Scientist: The target is a phage terminase small subunit from Micrococcales, possibly just one domain of it: MKIENKCSVCRHPDRETVDRELVAGLTLREAADKYGLGKDAVGRHKRNHLSKTLKAVQERRETAGAQKAVDRAEELYVKASTILERSEEEGNGQLGLAAIKELRSTVELLAKLTGELDERPQVNVLNVSSSPEWLAIQQAMLEALSPFPEARIAVAGTLEELES

The starting design is a 68-residue minibinder: SLAEALKLFQQHLANLEKVLDKFEKILDLQKAGGDDAKKEAKKTQKEADKIAEKMDDIAEQINDELDQ

The two are predicted to dock like this:
């Protein structure tokens, strides 16, 4: 295990416990409070100074979490598509636009999360931005937005930027 | 951190479901009609607006976690 001389967390007497708790889900703020550390220092340490074994555990947990998020987003897409169709048929265009706004925000956040996963070395389990499930969500969302061309263009543009 | 961002995103999705449930209720109430349904739809819209505000706050927290 490498000890970085300038890292207060690497030098902390309870470093091994800090490391395991961070990987198990303790937040940066909770760790900072519990161990008397700086939140930014904990963040840098978690990114850069974990052992190879703990880094692999962290990456596996984050990959599983991302897949769960994609699955959940697919479920909510179906629900939102139903609402969009009903709002058009029942003459409540404002409600349809509100649903589109929330979906766009959610898709943007999901794309940022998946982009962070793609940048990790040795992450070979899930590339969410190219998965068949994600591509199906993108296509279905753009189809559902066909009655709302400005929203469709905006969503398509956001997805294109995140994929570059 | 990405792990914290994922936790916050699960919360974001839970709130999205609540908002979509309220939108369905508003559409049901609109279809039913009547003074009582109109009052309930306005109340439901206010509830959805409050949850959407929480979603905006959570989205900001997610972006903060990813910018590290």

How does it sit?

Colleague: Every structure and binding outcome here is a computer prediction, with nothing measured. The binder's first helix lays Leu6, Phe9, Leu13, Leu16, Leu20, Phe23 and Leu27 along a largely hydrophobic helical surface, running from target Leu113 past Leu76 and Ile83 to Leu95. Alongside, binder Glu17, Asp21, Glu24 and Asp28 form salt bridges to a basic edge of target Arg72, Lys79 and Arg86. The binder's second helix covers target Leu109, Lys112 and Leu113.

Scientist: What does L2E/D28Q do?

Colleague: Predicted binding is essentially unchanged, so the start remains the incumbent, the design to beat. Binder Leu2 rests against target Glu62 and Leu117, whereas glutamate only grazes Leu113. Binder Gln28 gives up the salt bridge to target Arg86. Neither original contact seems essential.

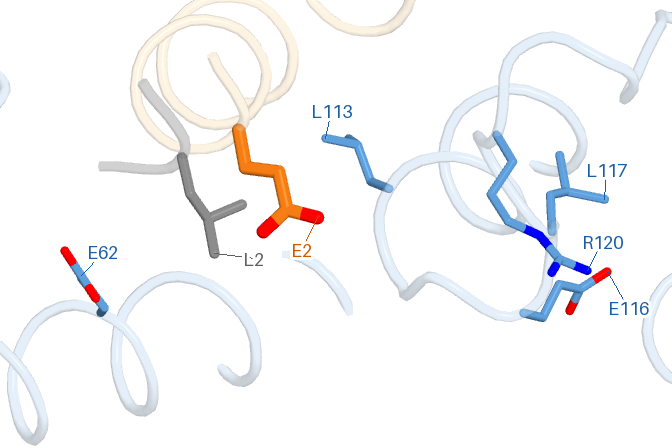
L2E, with the old side chain gray, the new one orange, and target Glu62, Leu113 and Leu117 blue. In every panel, a dashed line is a polar contact in that particular model; only those that persist from model to model count as bonds in the text.

Scientist: And L2I/L27R?

Colleague: That variant scores below the incumbent. Binder Ile2 trades target Glu62 for Glu116. Arg27 keeps leucine's contacts with target Arg86 and Leu95 and pairs with Glu90, but binder Asp28 loses its salt bridge. A positive charge beside target Arg86 may be unwelcome, though either replacement could be responsible.

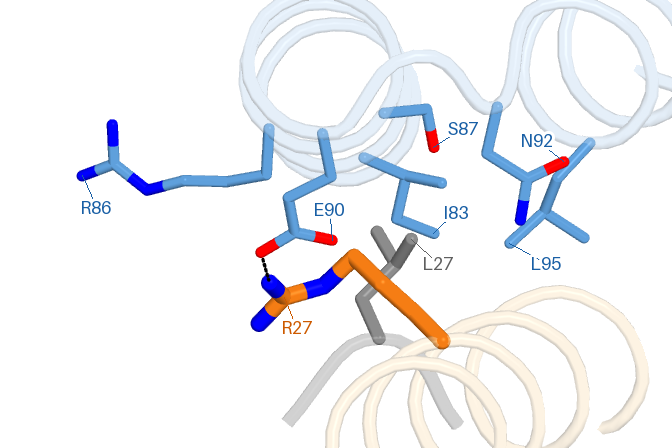
L27R among target Arg86, Glu90 and Leu95.

Scientist: How does A5W/L27Y fare?

Colleague: It is predicted to impair binding. Binder Ala5 hardly reaches the target, while tryptophan meets its Glu116, and Tyr27 adds target Glu90. However, binder Ile26 leaves target Leu95 and binder Asp28 loses its salt bridge, suggesting that the added bulk disturbs neighboring contacts.

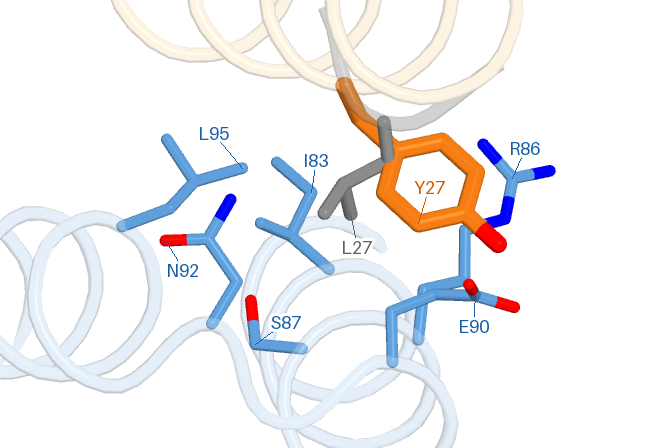
L27Y beside target Arg86, Glu90 and Leu95.

Scientist: What about L2A/L27K?

Colleague: Predicted binding is greatly reduced. Both binder leucines normally touch the target; one replacement shortens the side chain and the other adds charge. The variant cannot be placed reliably, so no new contacts explain the drop.

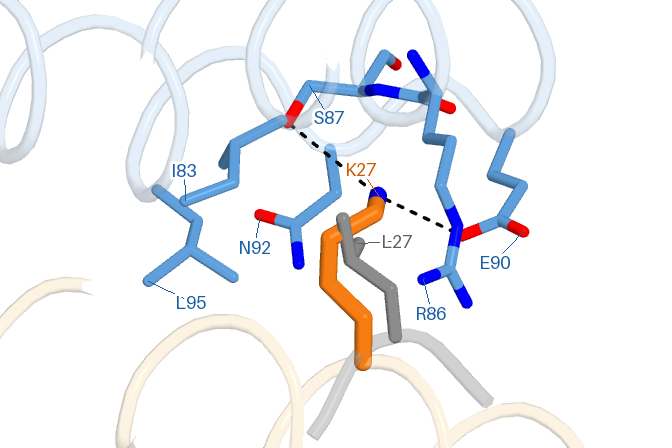
L27K with target Ile83, Arg86 and Leu95.

Scientist: What happens with L16K/L27F?

Colleague: It scores far below the incumbent. Binder Lys16 stays against target Leu76 and Thr106 and gains polar bonds to Glu102, Ser105 and Thr106, while binder His12 loses its hydrogen bond to that threonine. Phe27 spreads onto target Ile83, Ser87, Glu90 and Asn92. Burying a charge or accommodating the ring may cost more than these contacts return.

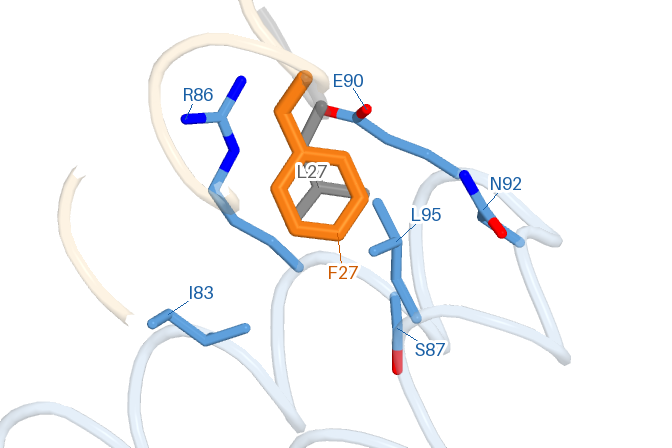
L27F amid target Ile83, Arg86, Ser87 and Leu95.

Scientist: And L6N/F23S?

Colleague: The pair is predicted to destabilize the complex. Binder position 6 keeps target Leu113 but loses Glu62 and Ala66; position 23 keeps target Ile83 and Leu95 but loses Ala98 and Ala99. These polar side chains probably cover the hydrophobic surface less well.

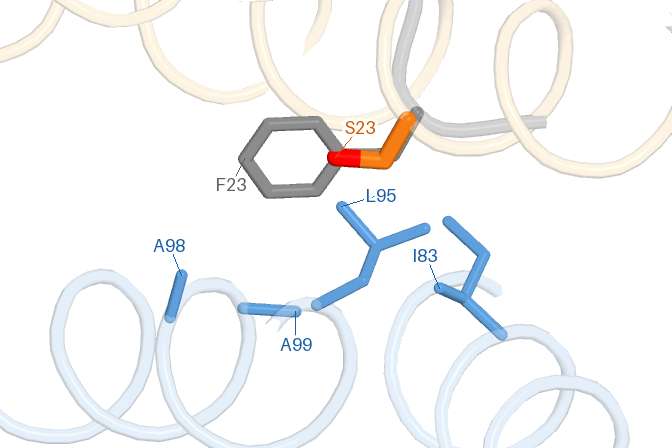
F23S near target Ile83, Leu95, Ala98 and Ala99.

Scientist: How about L6F/K7N?

Colleague: It scores about level with the incumbent. Binder Phe6 retains target Ala66 and Leu113 and exchanges Glu62 for Leu117, so a larger hydrophobe appears to fit. Asn7 loses only lysine's glancing contact with target Gly25.

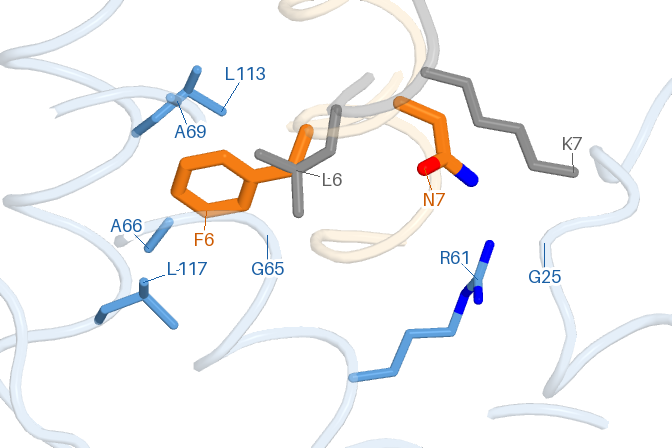
L6F/K7N with target Gly25, Ala66, Leu113 and Leu117.

Scientist: What does K7R/D21T give?

Colleague: Predicted binding is about unchanged. Binder Arg7 finds no lasting partner, and Thr21 hydrogen-bonds to target Lys79 where aspartate forms a salt bridge. A neutral polar group may suffice, since binder Glu24 also engages that lysine.

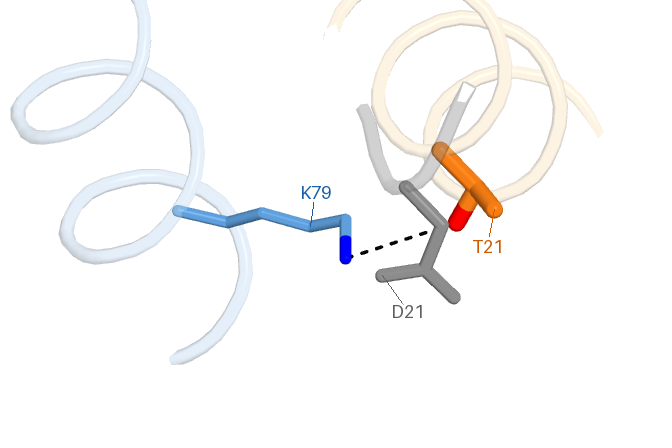
D21T next to target Lys79.

Scientist: And E4M/L6F?

Colleague: It is neither superior nor inferior by the score. Binder Met4 lacks glutamate's contact with target Thr27, which looks dispensable, and Phe6 again lies against target Ala66, Leu113 and Leu117.

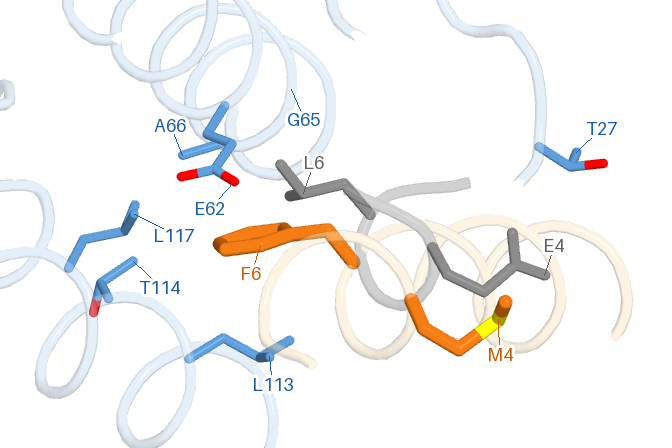
E4M/L6F with target Thr27, Ala66, Leu113 and Leu117.

Scientist: What comes of H12T/I26K?

Colleague: Predicted binding is sharply reduced. In the incumbent, binder His12 touches target Thr106 and Leu109, and binder Ile26 touches target Leu95. Shrinking one and charging the other could weaken both patches, but with no dependable modelled arrangement, that is conjecture.

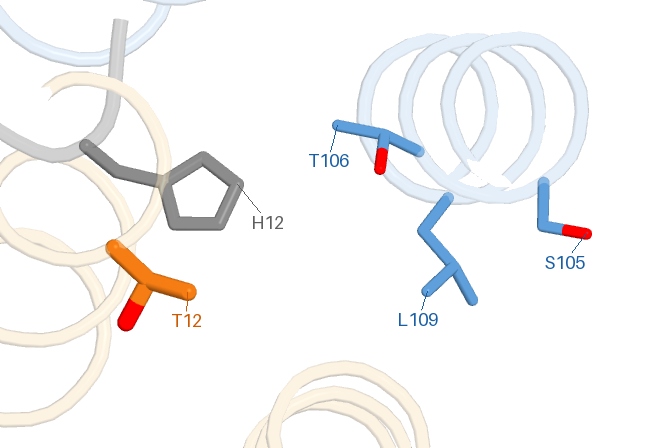
H12T near target Ser105, Thr106 and Leu109.

Scientist: How does F9W/Q68V compare?

Colleague: It is inferior by the score. Binder Trp9 keeps phenylalanine's partners, target Ala69, Thr106, Leu109, Leu110 and Leu113, and adds a hydrogen bond to the Ala69 backbone. Val68 loses only a faint touch on target Lys39. The contacts offer no clear explanation, though the pocket may be tight for tryptophan.

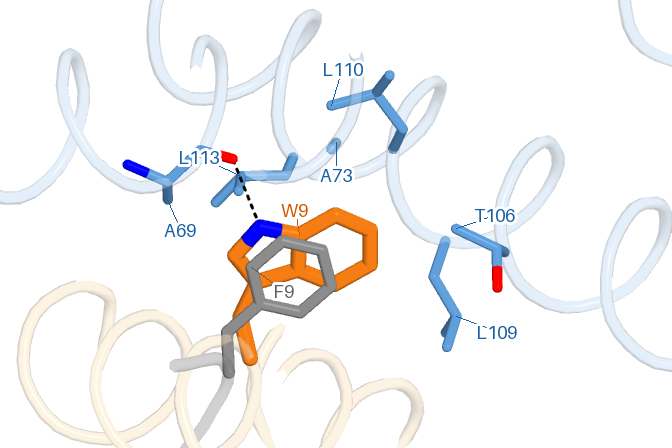
F9W among target Ala69, Leu109, Leu110 and Leu113.

Scientist: What about L20V/L66G?

Colleague: Predicted binding is reduced. Binder Val20 still meets target Lys79 and Ala80 but falls short of Ile83. On the second helix, Gly66 surrenders most of leucine's packing against target Lys112 and Leu113. Lost hydrophobic contact is a plausible cause, and glycine may also loosen the helix.

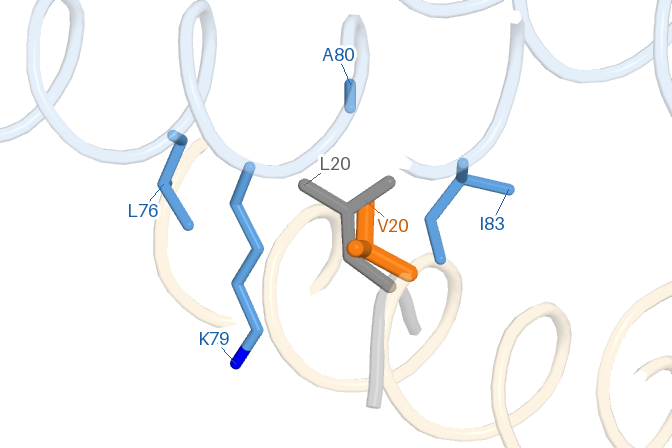
L20V facing target Lys79, Ala80 and Ile83.

Scientist: And F9W/L27F?

Colleague: This combination is predicted to impair binding severely. Binder Trp9 retains phenylalanine's neighbors, while Phe27 adds target Ser87 and Asn92. Both variants containing L27F fall steeply, which casts suspicion on that ring without isolating it.

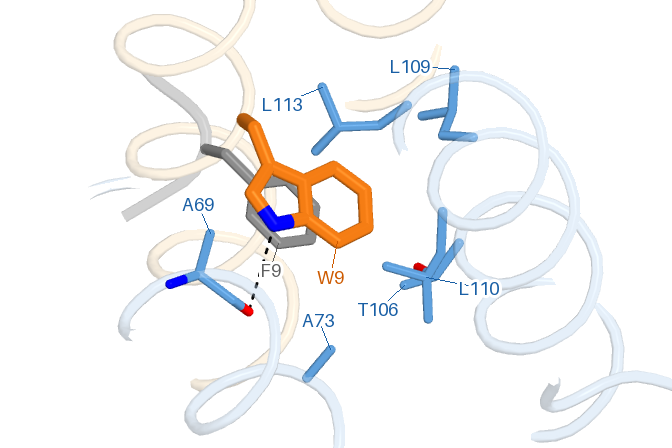
F9W with target Ala69, Thr106, Leu109 and Leu113.

Scientist: What does E17D/A52E do?

Colleague: Predicted binding is improved, and this becomes the incumbent. Binder Glu17 pairs with target Arg72; the shorter aspartate pairs with both Arg72 and Lys79 while still touching Leu76. On the second helix, Glu52 makes fuller contact than alanine with target Glu102, despite their like charges. The added salt bridge is the more appealing explanation, but the two effects cannot be separated here.

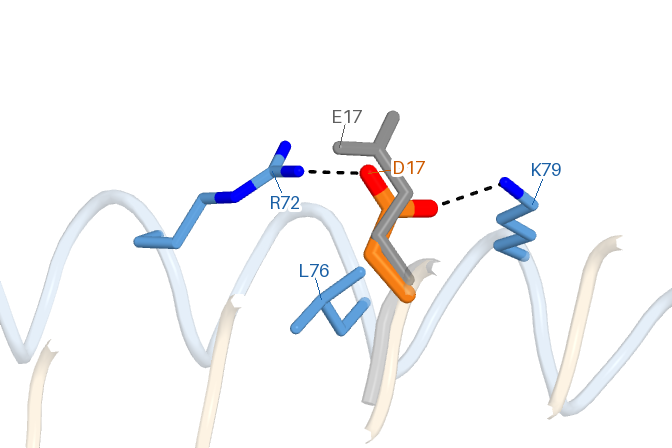
E17D beside target Arg72, Leu76 and Lys79.

Scientist: On that background, what about I26V/E52I?

Colleague: Predicted binding is roughly unchanged, so neither is kept. Binder Val26 preserves the contact with target Leu95. Ile52 touches target Glu102 without repulsion, but binder Asp56 now approaches that same acid, perhaps offsetting any relief.

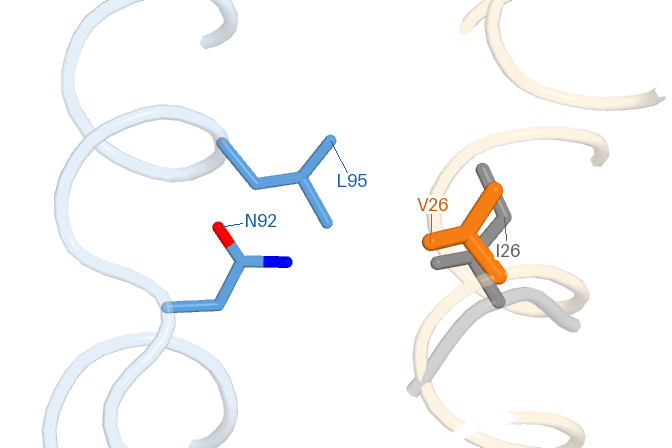
I26V near target Asn92 and Leu95.

Scientist: And E4M/L27H?

Colleague: It is far inferior by the score. Binder Met4 loses only marginal contacts. His27 keeps target Arg86 and Leu95 and adds Glu90, but binder Ile26 comes away from that leucine. Since E4M is tolerated alongside L6F, the more polar histidine is the likelier cause.

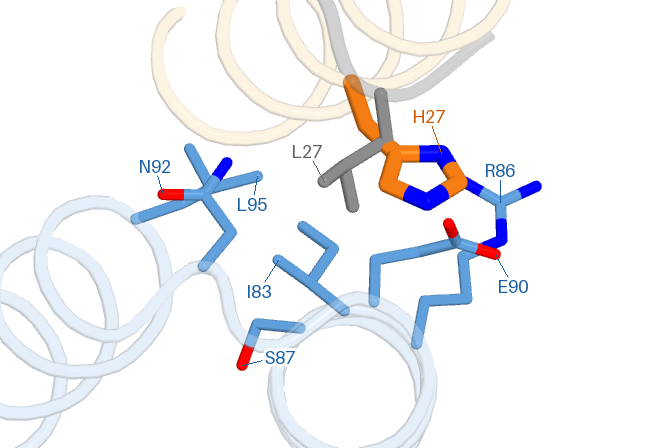
L27H among target Arg86, Glu90 and Leu95.

Scientist: How does H12W/G34D fare?

Colleague: It is predicted to stabilize the complex and takes over as incumbent. Binder Trp12 gives up histidine's hydrogen bond but covers target Ser105 as well as Thr106 and Leu109. Nearby, binder Phe9 and Leu16 leave target Thr106, with Leu16 gaining target Glu102. Binder loop position 34 has no stable target contact before or after. The broader ring plausibly helps, although G34D may contribute indirectly.

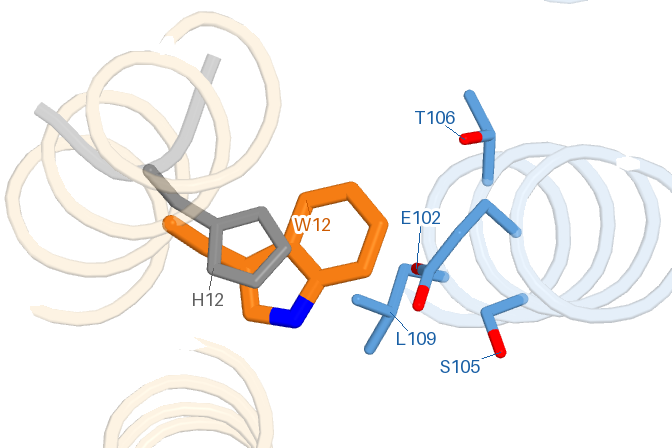
H12W against target Ser105, Thr106 and Leu109.

Scientist: What about A32K/E47K?

Colleague: It scores about the same, and the incumbent stays. These binder positions, one on each helix, make no persistent target contact with either the old or the new side chains.

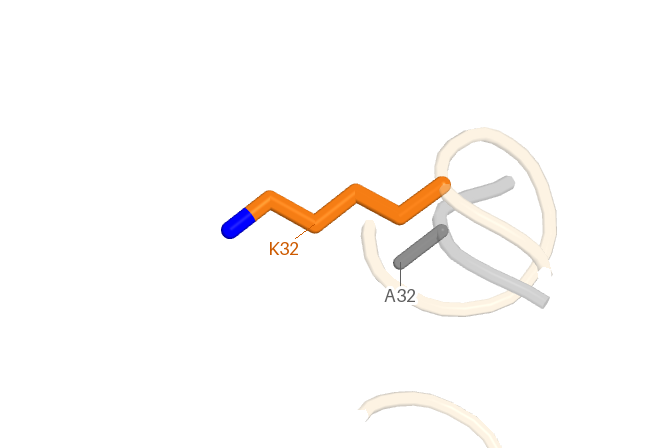
A32K, with no target residue near enough to draw.

Scientist: Which design is best overall?

Colleague: The one carrying H12W/E17D/G34D/A52E, which scores above the start and has a confidently predicted interface: SLAEALKLFQQWLANLDKVLDKFEKILDLQKAGDDDAKKEAKKTQKEADKIEEKMDDIAEQINDELDQ

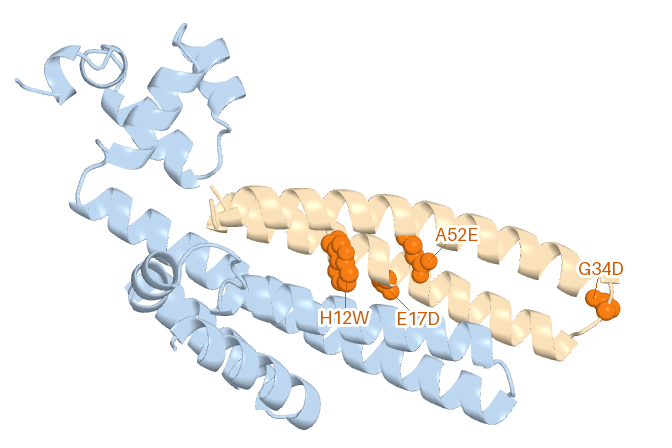
The final complex, with the target pale blue, the binder pale orange and the replaced side chains as orange spheres.

Scientist: So what does this target want from a binder?

Colleague: The predictions favor a continuous hydrophobic stripe of binder Phe9, Leu13, Leu16, Leu20, Phe23 and Leu27, with leucine or phenylalanine at 6, isoleucine or valine at 26, and Leu66 supporting from the second helix. The best design also has tryptophan at 12, over target Ser105, Thr106 and Leu109, and aspartate at 17, between target Arg72 and Lys79. Neutral polar residues appear acceptable at binder positions 21 and 28.

Because the replacements come in pairs, individual preferences are inferred. The most consistent is to keep binder Leu27, as every variant with a basic or aromatic residue there scores lower, even when it gains contacts. The predictions also disfavor variants with tryptophan at 9, lysine at 16 or 26, small polar residues at 6 and 23, or shortened side chains at 20 and 66.